# Designing a minibinder against immunity protein 53

The target was immunity protein 53 of a polymorphic toxin system from Actinomycetes.

Target sequence: MMDRVIDLDRAAAEIVARAAVWTEVGLGVSPVTWRDGRTAWPYRLENDRALITDPDSLGLRVHGPDGEAELVLVLYRGGWADLDLLIADEIVVEVATVETPDAFGAFLDAVMTRFLGAPSESGTITP

Starting binder sequence: MKELVKEFRKALLEVIKELKKSGQIEALEKYREAYDKLVNASNKEERKKYLAIARELYAEYKNDEDLLEEASSSESIYYDIEYFLNN

Here is the predicted structure of the unmutated complex.
């Protein structure tokens, strides 16, 4: 049984707010997937939010411009996210705590910076 | 448990990566579905069920001569999956 820590509809809005920019820079953004908490085994992932009564998690998949790089993110209503990255033949699997929609937006921005291969700007640009 | 689950997700992605490179689309679709179900599993019982399915698919993959040429790096992780399913 999973407590409701983060509002997944508000979290999805953070994805919606960013998706056009991601697409513009060449990323392939798949439709958000939803899982209904009332559906047990075998559950089904849905793209149509209207089919979901009690969202348990949402999912995001993004492909790099060449189709080889891949990002998979699942955010659970309990306030954590699973993040899997396939970049340059390397696979990284992480878990993060994400308890508010604003935190999720910041998390998306950080993950996308890593996914695009751009370092933080904190010291990388030659003067 | 959480660390082992992360290793299983990594194992499935390694196989998916290799199947994409070899162009084995039918096998890729099966492994992709298993991965999607596992990464979206929300409790221990669901993870055990989806890992059991992935194990059966991986065993079929290992026994298929054409697929085995592409799966060499996944063997140790296969044994980790078996350990998890039996404990």
């Amino acid at each position: 049984m999973m407590d409701r820590v983060i509002d997944l509809d508000r979290a999805a809005a953070e994805i919606v707010a960013r998706a056009a920019v991601w697409t513009e820079v060449g990323l392939g953004v798949s439709p958000v997937t939803w899982r209904d908490g009332r559906t047990a085994w075998p559950y089904r992932l849905e793209n149509d939010r209207a089919l979901i009564t009690d969202p348990d998690s949402l999912g995001l998949r993004v492909h790099g411009p060449d189709g080889e790089a891949e990002l998979v993110l699942v955010l659970y209503r309990g306030g954590w996210a699973d993040l899997d990255l396939l970049i340059a033949d390397e696979i990284v699997v992480e878990v993060a705590t994400v308890e508010t929609p604003d935190a999720f937006g910041a998390f998306l921005d950080a993950v996308m910076t890593r996914f695009l291969g751009a370092p933080s700007e904190s010291g990388t640009i030659t003067p | 448990m959480k660390e082992l689950v992360k290793e299983f997700r990594k194992a499935l992605l390694e196989v998916i990566k290799e199947l994409k490179k070899s162009g084995q689309i039918e096998a890729l679709e099966k492994y992709r579905e298993a991965y999607d179900k596992l990464v979206n599993a929300s409790n221990k019982e669901e993870r055990k069920k989806y890992l059991a399915i992935a194990r059966e698919l991986y065993a079929e993959y290992k026994n298929d001569e054409d697929l085995l040429e592409e799966a060499s790096s996944s063997e140790s992780i296969y044994y980790d999956i078996e350990y998890f399913l039996n404990n």

Nothing was measured at the bench; all structures and effects on binding were predicted by a model.

## Variant 1

A variant changing alanine 34 to leucine, valine 39 to leucine, alanine 41 to valine and glutamate 46 to aspartate was compared with the starting binder, and its predicted binding was better. In the binder's loop, the longer Leu39 kept its contact with target Val74 and also reached Val72, plausibly covering that hydrophobic patch more fully. Binder position 41 lost its backbone hydrogen bonds, position 46 lost its salt bridge to target Arg35, and Leu34 made no lasting contact. With all four changes, this became the template, the best design so far and the basis for further changes.

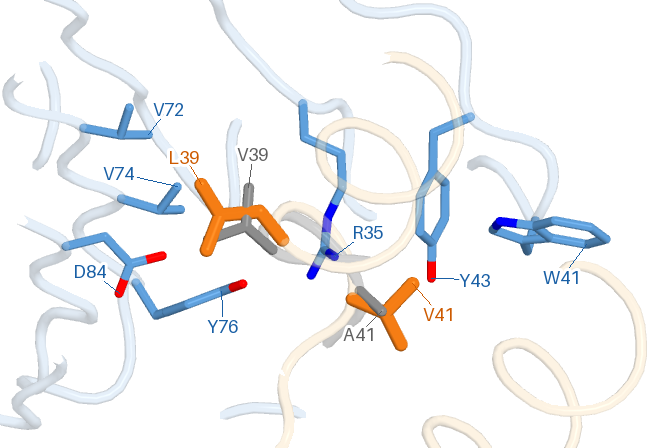
Valine 39 to leucine and alanine 41 to valine near target Tyr43, Val72 and Val74, with old side chains gray, new ones orange and target residues blue. Each close-up shows one of several predicted models, with close polar atoms joined by dashes; a bond that most other predictions lack is treated as absent in the text.

## Variant 2

Swapped into the template, arginine 9 to asparagine, glutamate 14 to leucine, valine 41 to isoleucine and glutamate 45 to phenylalanine severely impaired predicted binding. Arg9, on the binder's first helix, had formed salt bridges with target Asp82 and Asp84, which a short, neutral asparagine cannot do. That was a likely cause, but the complex could not be modelled reliably.

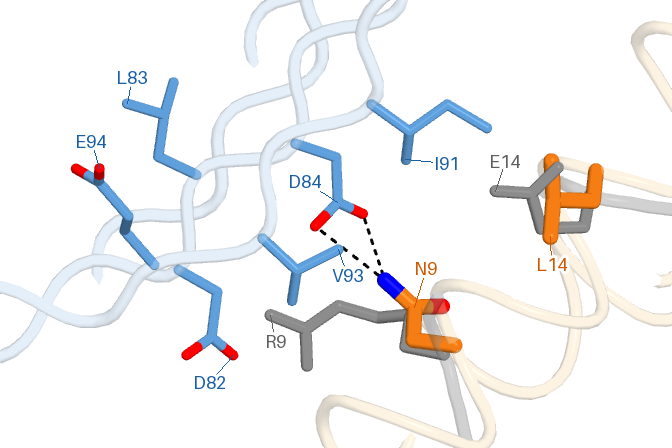
Arginine 9 to asparagine and glutamate 14 to leucine near target Asp82, Asp84 and Ile91.

## Variant 3

In this binder, arginine 9 to asparagine, lysine 17 to asparagine, lysine 20 to tyrosine and arginine 32 to histidine greatly reduced predicted binding. The original side chains were all positive and had met target Asp82, Asp84, Asp89 and Glu70. No dependable placement emerged, perhaps because so much charge complementarity disappeared at once.

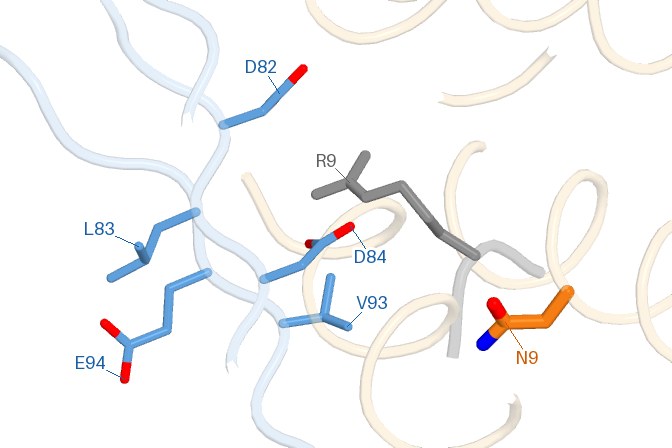
Arginine 9 to asparagine, overlaid on the template's pose, near target Asp82 and Asp84.

## Variant 4

The variant with arginine 9 to histidine, leucine 13 to asparagine and glutamate 45 to glycine was predicted to bind far worse than the template. Binder Leu13, a turn from Arg9, had rested against target Asp84 and Ile91. A mostly neutral histidine and a polar asparagine would supply neither the charge nor the hydrophobic surface, although the new contacts remained uncertain.

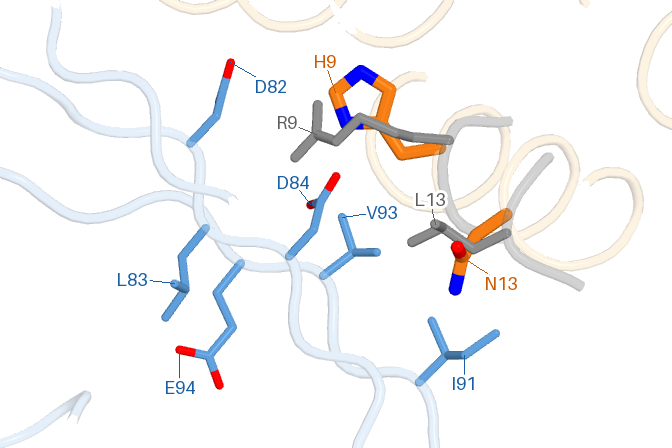
Arginine 9 to histidine and leucine 13 to asparagine, overlaid on the template's pose, near target Asp82, Asp84 and Ile91.

## Variant 5

Introducing arginine 9 to phenylalanine, leucine 13 to arginine and lysine 49 to methionine sharply impaired computed binding. The model found no convincing arrangement. An arginine one turn along the binder's helix apparently could not stand in for Arg9, and it also replaced the leucine that had met target Ile91.

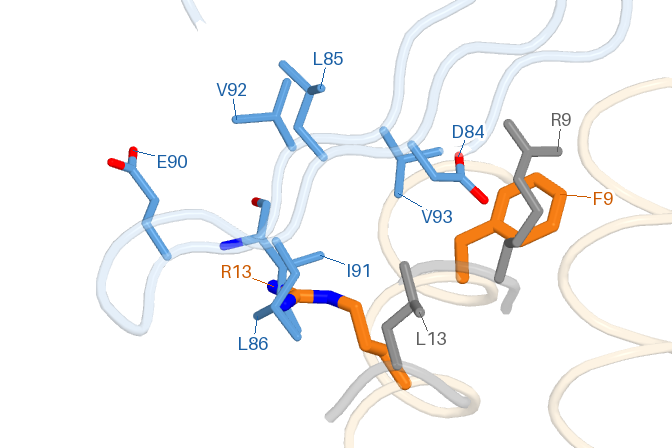
Leucine 13 to arginine and arginine 9 to phenylalanine, overlaid on the template's pose, near target Asp84, Leu86 and Ile91.

## Variant 6

Together, lysine 6 to tyrosine, arginine 9 to leucine, tyrosine 35 to alanine and isoleucine 53 to leucine greatly reduced expected binding. Target Asp84 had received a salt bridge from binder Arg9 and a hydrogen bond from binder Tyr35. Their nonpolar replacements could offer neither, which may explain why the binder could not be placed with confidence.

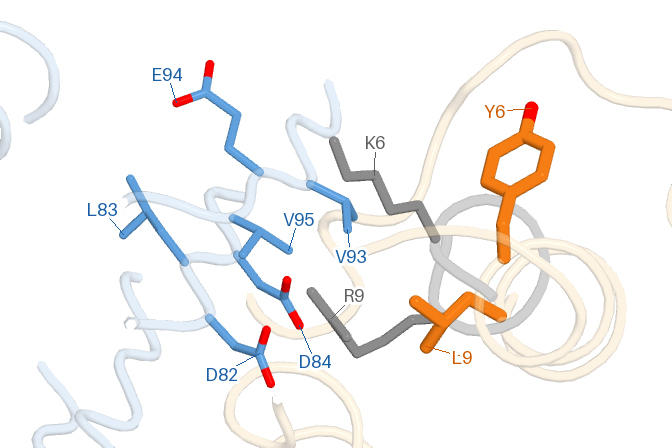
Arginine 9 to leucine and lysine 6 to tyrosine, overlaid on the template's pose, near target Asp82, Asp84 and Val93.

## Variant 7

A variant combining arginine 9 to glutamate, lysine 21 to asparagine, asparagine 40 to leucine and glutamate 56 to valine was judged far worse in predicted binding. It gave no trustworthy structure. Binder Glu9 would probably repel target Asp82 and Asp84, and removing binder Lys21 gave up a salt bridge to target Asp89.

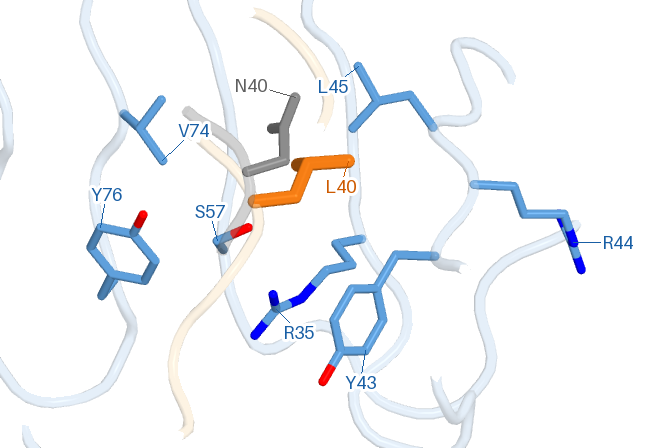
Asparagine 40 to leucine near target Arg35, Tyr43 and Leu45.

## Variant 8

Swapped into the template, asparagine 40 to tyrosine boosted predicted binding. Binder Asn40 had touched target Leu45 and made a backbone hydrogen bond to Arg35. The tyrosine kept both, spread across target Thr33, Arg35, Ser57, Leu58, Gly59 and Val74, and hydrogen-bonded to the Gly59 backbone. Because glycine lacks a side chain, this strand surface probably had room for a ring with a polar tip. The gain belonged to this single change, which joined the template.

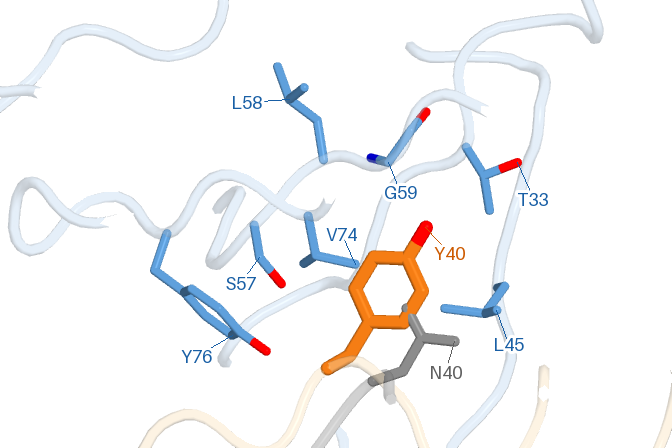
Asparagine 40 to tyrosine near target Thr33, Leu45, Gly59 and Val74.

## Variant 9

In this binder, lysine 6 to alanine, arginine 47 to leucine and serine 72 to lysine improved modelled binding. Binder Lys6 had leaned on target Val93, which the alanine only grazed, and positions 47 and 72 made no lasting contact. Nearby, binder Lys2 gained contact with target Trp80, and binder Leu13 with target Leu86. The first helix may have settled more comfortably, but no single change could be credited. All three were carried forward.

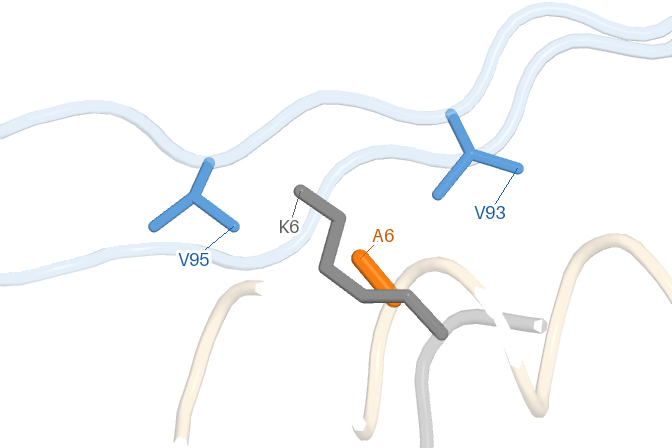
Lysine 6 to alanine near target Val93 and Val95.

## Variant 10

The variant with arginine 9 to methionine, leucine 39 to isoleucine and isoleucine 53 to valine was predicted to bind far worse than the template. Binder Met9 merely brushed target Asp84, and the salt bridges were gone. Binder Ile39 still met the hydrophobic patch and position 53 stayed marginal, so the lost charge was the likeliest cause.

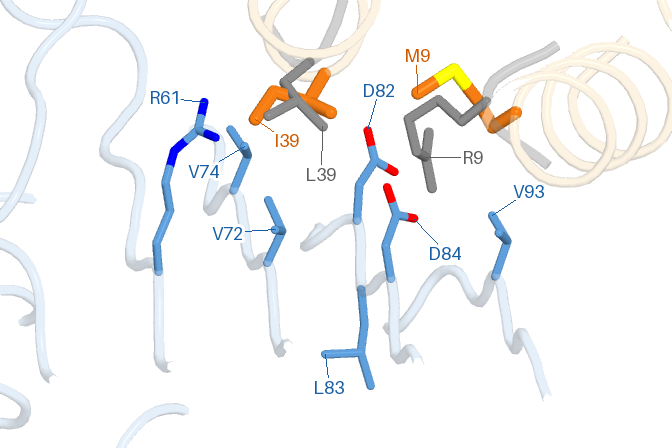
Leucine 39 to isoleucine and arginine 9 to methionine near target Val72, Val74, Asp82 and Asp84.

## Variant 11

Introducing tyrosine 50 to asparagine, aspartate 64 to asparagine and alanine 71 to isoleucine strongly boosted predicted binding. Tyr50, on the binder's third helix, had packed against and hydrogen-bonded to target Trp41 and Tyr43, whereas the asparagine touched only Trp41. Binder Lys37 moved its backbone hydrogen bond from target Tyr43 to Trp41, so the smaller residue may have let this target loop sit differently. Binder positions 64 and 71 had no steady contacts, and the interface did not fully explain so large a gain. All three changes entered the template.

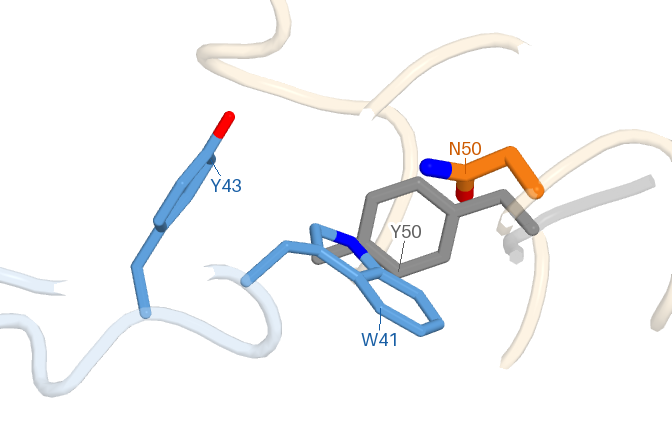
Tyrosine 50 to asparagine near target Trp41 and Tyr43.

## Variant 12

Together, valine 41 to leucine, asparagine 43 to glutamate and lysine 49 to alanine greatly reduced computed binding. Binder Leu41 still met target Tyr43, and binder Ala49 still met target Trp41, but binder Lys37 lost its hold on that tryptophan. Extra bulk in the loop or a more negative charge may have hurt, though the contacts left the size of the drop unexplained.

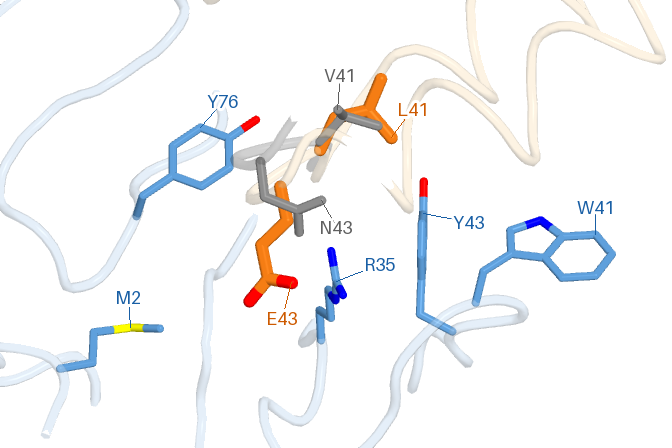
Valine 41 to leucine and asparagine 43 to glutamate near target Met2, Arg35, Tyr43 and Tyr76.

## Variant 13

A variant carrying glutamate 14 to lysine, lysine 17 to leucine and aspartate 46 to lysine was judged worse in predicted binding. In the template, binder Asp46 lay against target Trp41 and Tyr43, hydrogen-bonding to the latter. Lysine traded this for a salt bridge to target Asp56, close to the like charge of Arg35. Binder position 17 also lost its hydrogen bond to the backbone of target Asp89. Either effect could have outweighed the new bridge.

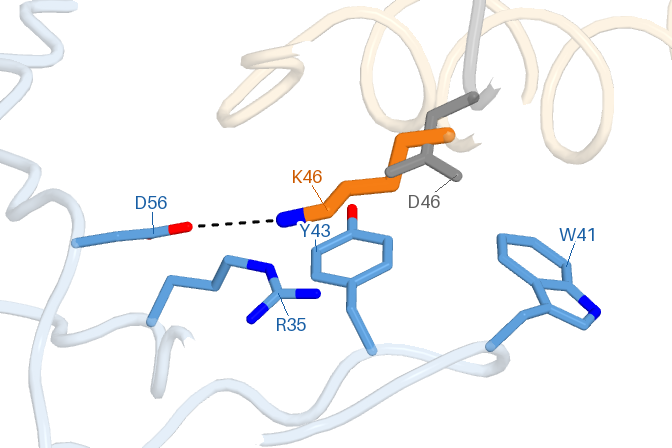
Aspartate 46 to lysine near target Arg35, Trp41, Tyr43 and Asp56.

## Variant 14

Swapped into the template, lysine 2 to arginine, glutamine 24 to asparagine, tyrosine 40 to histidine and asparagine 50 to threonine impaired predicted binding. Binder His40 hydrogen-bonded to target Thr33 and Ser57 but no longer reached Gly59. Binder positions 2 and 50 kept their partners, making the smaller ring a plausible cause.

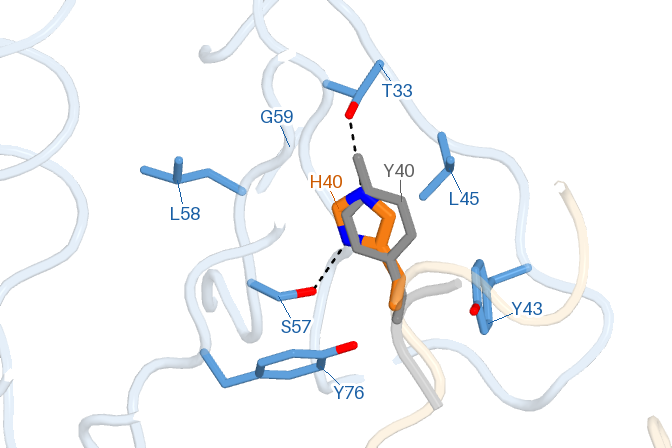
Tyrosine 40 to histidine near target Thr33, Ser57 and Gly59.

## Variant 15

In this binder, lysine 2 to leucine, lysine 17 to leucine and asparagine 50 to arginine reduced expected binding. Leucine at position 17 added contact with target Leu86 but could not hydrogen-bond to the Asp89 backbone. Binder position 2 lost target Val95, and binder Arg50 brought positive charge near target Arg35. Any of these could have contributed.

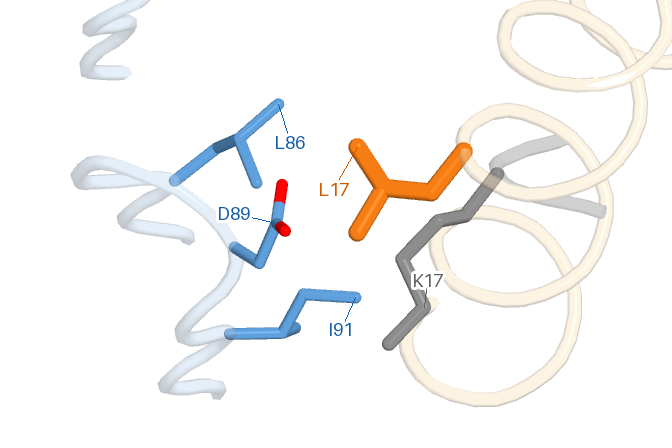
Lysine 17 to leucine near target Leu86, Asp89 and Ile91.

## Variant 16

The variant with leucine 39 to alanine, serine 42 to aspartate and asparagine 50 to alanine was predicted to bind worse than the template. Binder Ala39 fell short of target Val72, while position 42 lost its hydrogen bond to target Arg35 and its contacts with Tyr76 and Trp80. The binder shifted, and its Lys2 left target Trp80 and Val95, suggesting that the loop helped position the first helix.

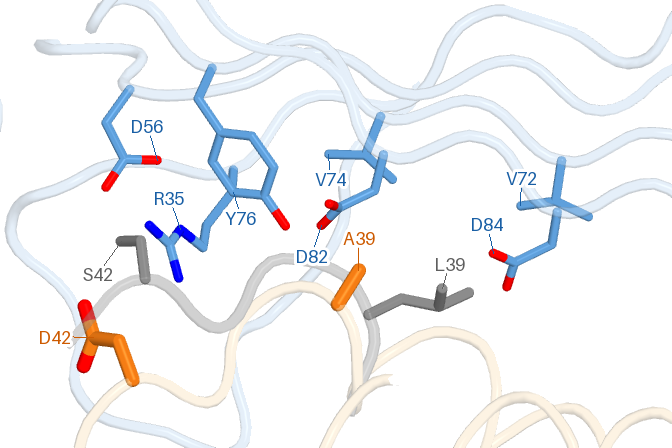
Leucine 39 to alanine and serine 42 to aspartate near target Arg35, Val72, Val74 and Tyr76.

## Variant 17

Introducing lysine 10 to arginine, aspartate 36 to glutamate, tyrosine 40 to glutamine and aspartate 46 to valine impaired modelled binding. Binder Gln40 gave up the ring's coverage of target Ser57, Leu58, Gly59 and Val74, and binder Val46 lacked the hydrogen bond to target Tyr43. These losses probably mattered most, since binder positions 10 and 36 kept their contacts.

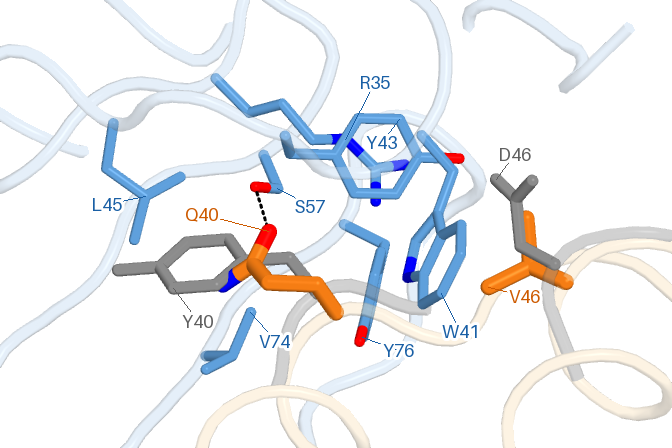
Tyrosine 40 to glutamine and aspartate 46 to valine near target Trp41, Tyr43, Ser57 and Val74.

## Variant 18

Together, glutamate 3 to glycine, lysine 10 to glutamate and glutamate 14 to aspartate reduced predicted binding. Binder Glu10 still lay against target Val93, but the shorter Asp14 hardly reached target Ile91. Glycine and aspartate also favor helices less than glutamate does, so the first helix may have been destabilized.

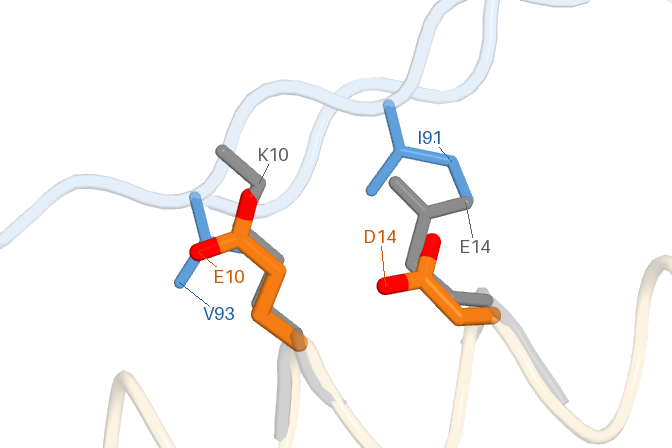
Lysine 10 to glutamate and glutamate 14 to aspartate near target Ile91 and Val93.

## The final design and what the predictions favored

Variant 11 was the best design, accumulating the changes of variants 1, 8, 9 and 11. It was predicted to bind far better than the starting binder, through a confidently modelled interface.

Final binder sequence: MKELVAEFRKALLEVIKELKKSGQIEALEKYRELYDKLLYVSNKEDLKKNLAIARELYAEYKNNEDLLEEIKSSESIYYDIEYFLNN

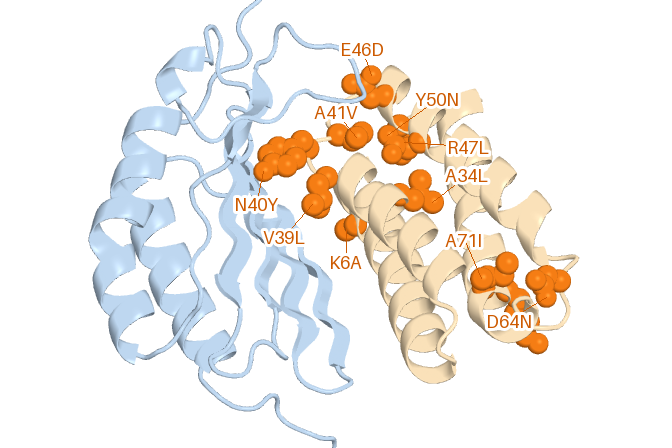
The final complex, with the target pale blue, the binder pale orange and side chains that differ from the start as orange spheres.

On the binder's first helix, the predictions favored arginine at position 9, facing target Asp82 and Asp84. Every variant that replaced it fared far worse, although each carried other changes and lysine was never tried. They also favored a hydrophobic Leu13 against target Leu86 and Ile91, and a long hydrogen-bond donor, Lys17, reaching the backbone of target Asp89.

In the binder's loop, the clearest preference was tyrosine at position 40, covering the target's strands and hydrogen-bonding to Gly59. Evidence from combined changes supported an aliphatic Leu39 on target Val72 and Val74, a compact Val41 and a small, polar Ser42. On the third helix, short polar side chains, Asp46 and Asn50, suited the target's Trp41 and Tyr43 loop.

The predictions argued against neutral or acidic residues at binder position 9, smaller side chains at positions 39 and 40, positive charge near target Arg35, and poor helix formers in the first helix.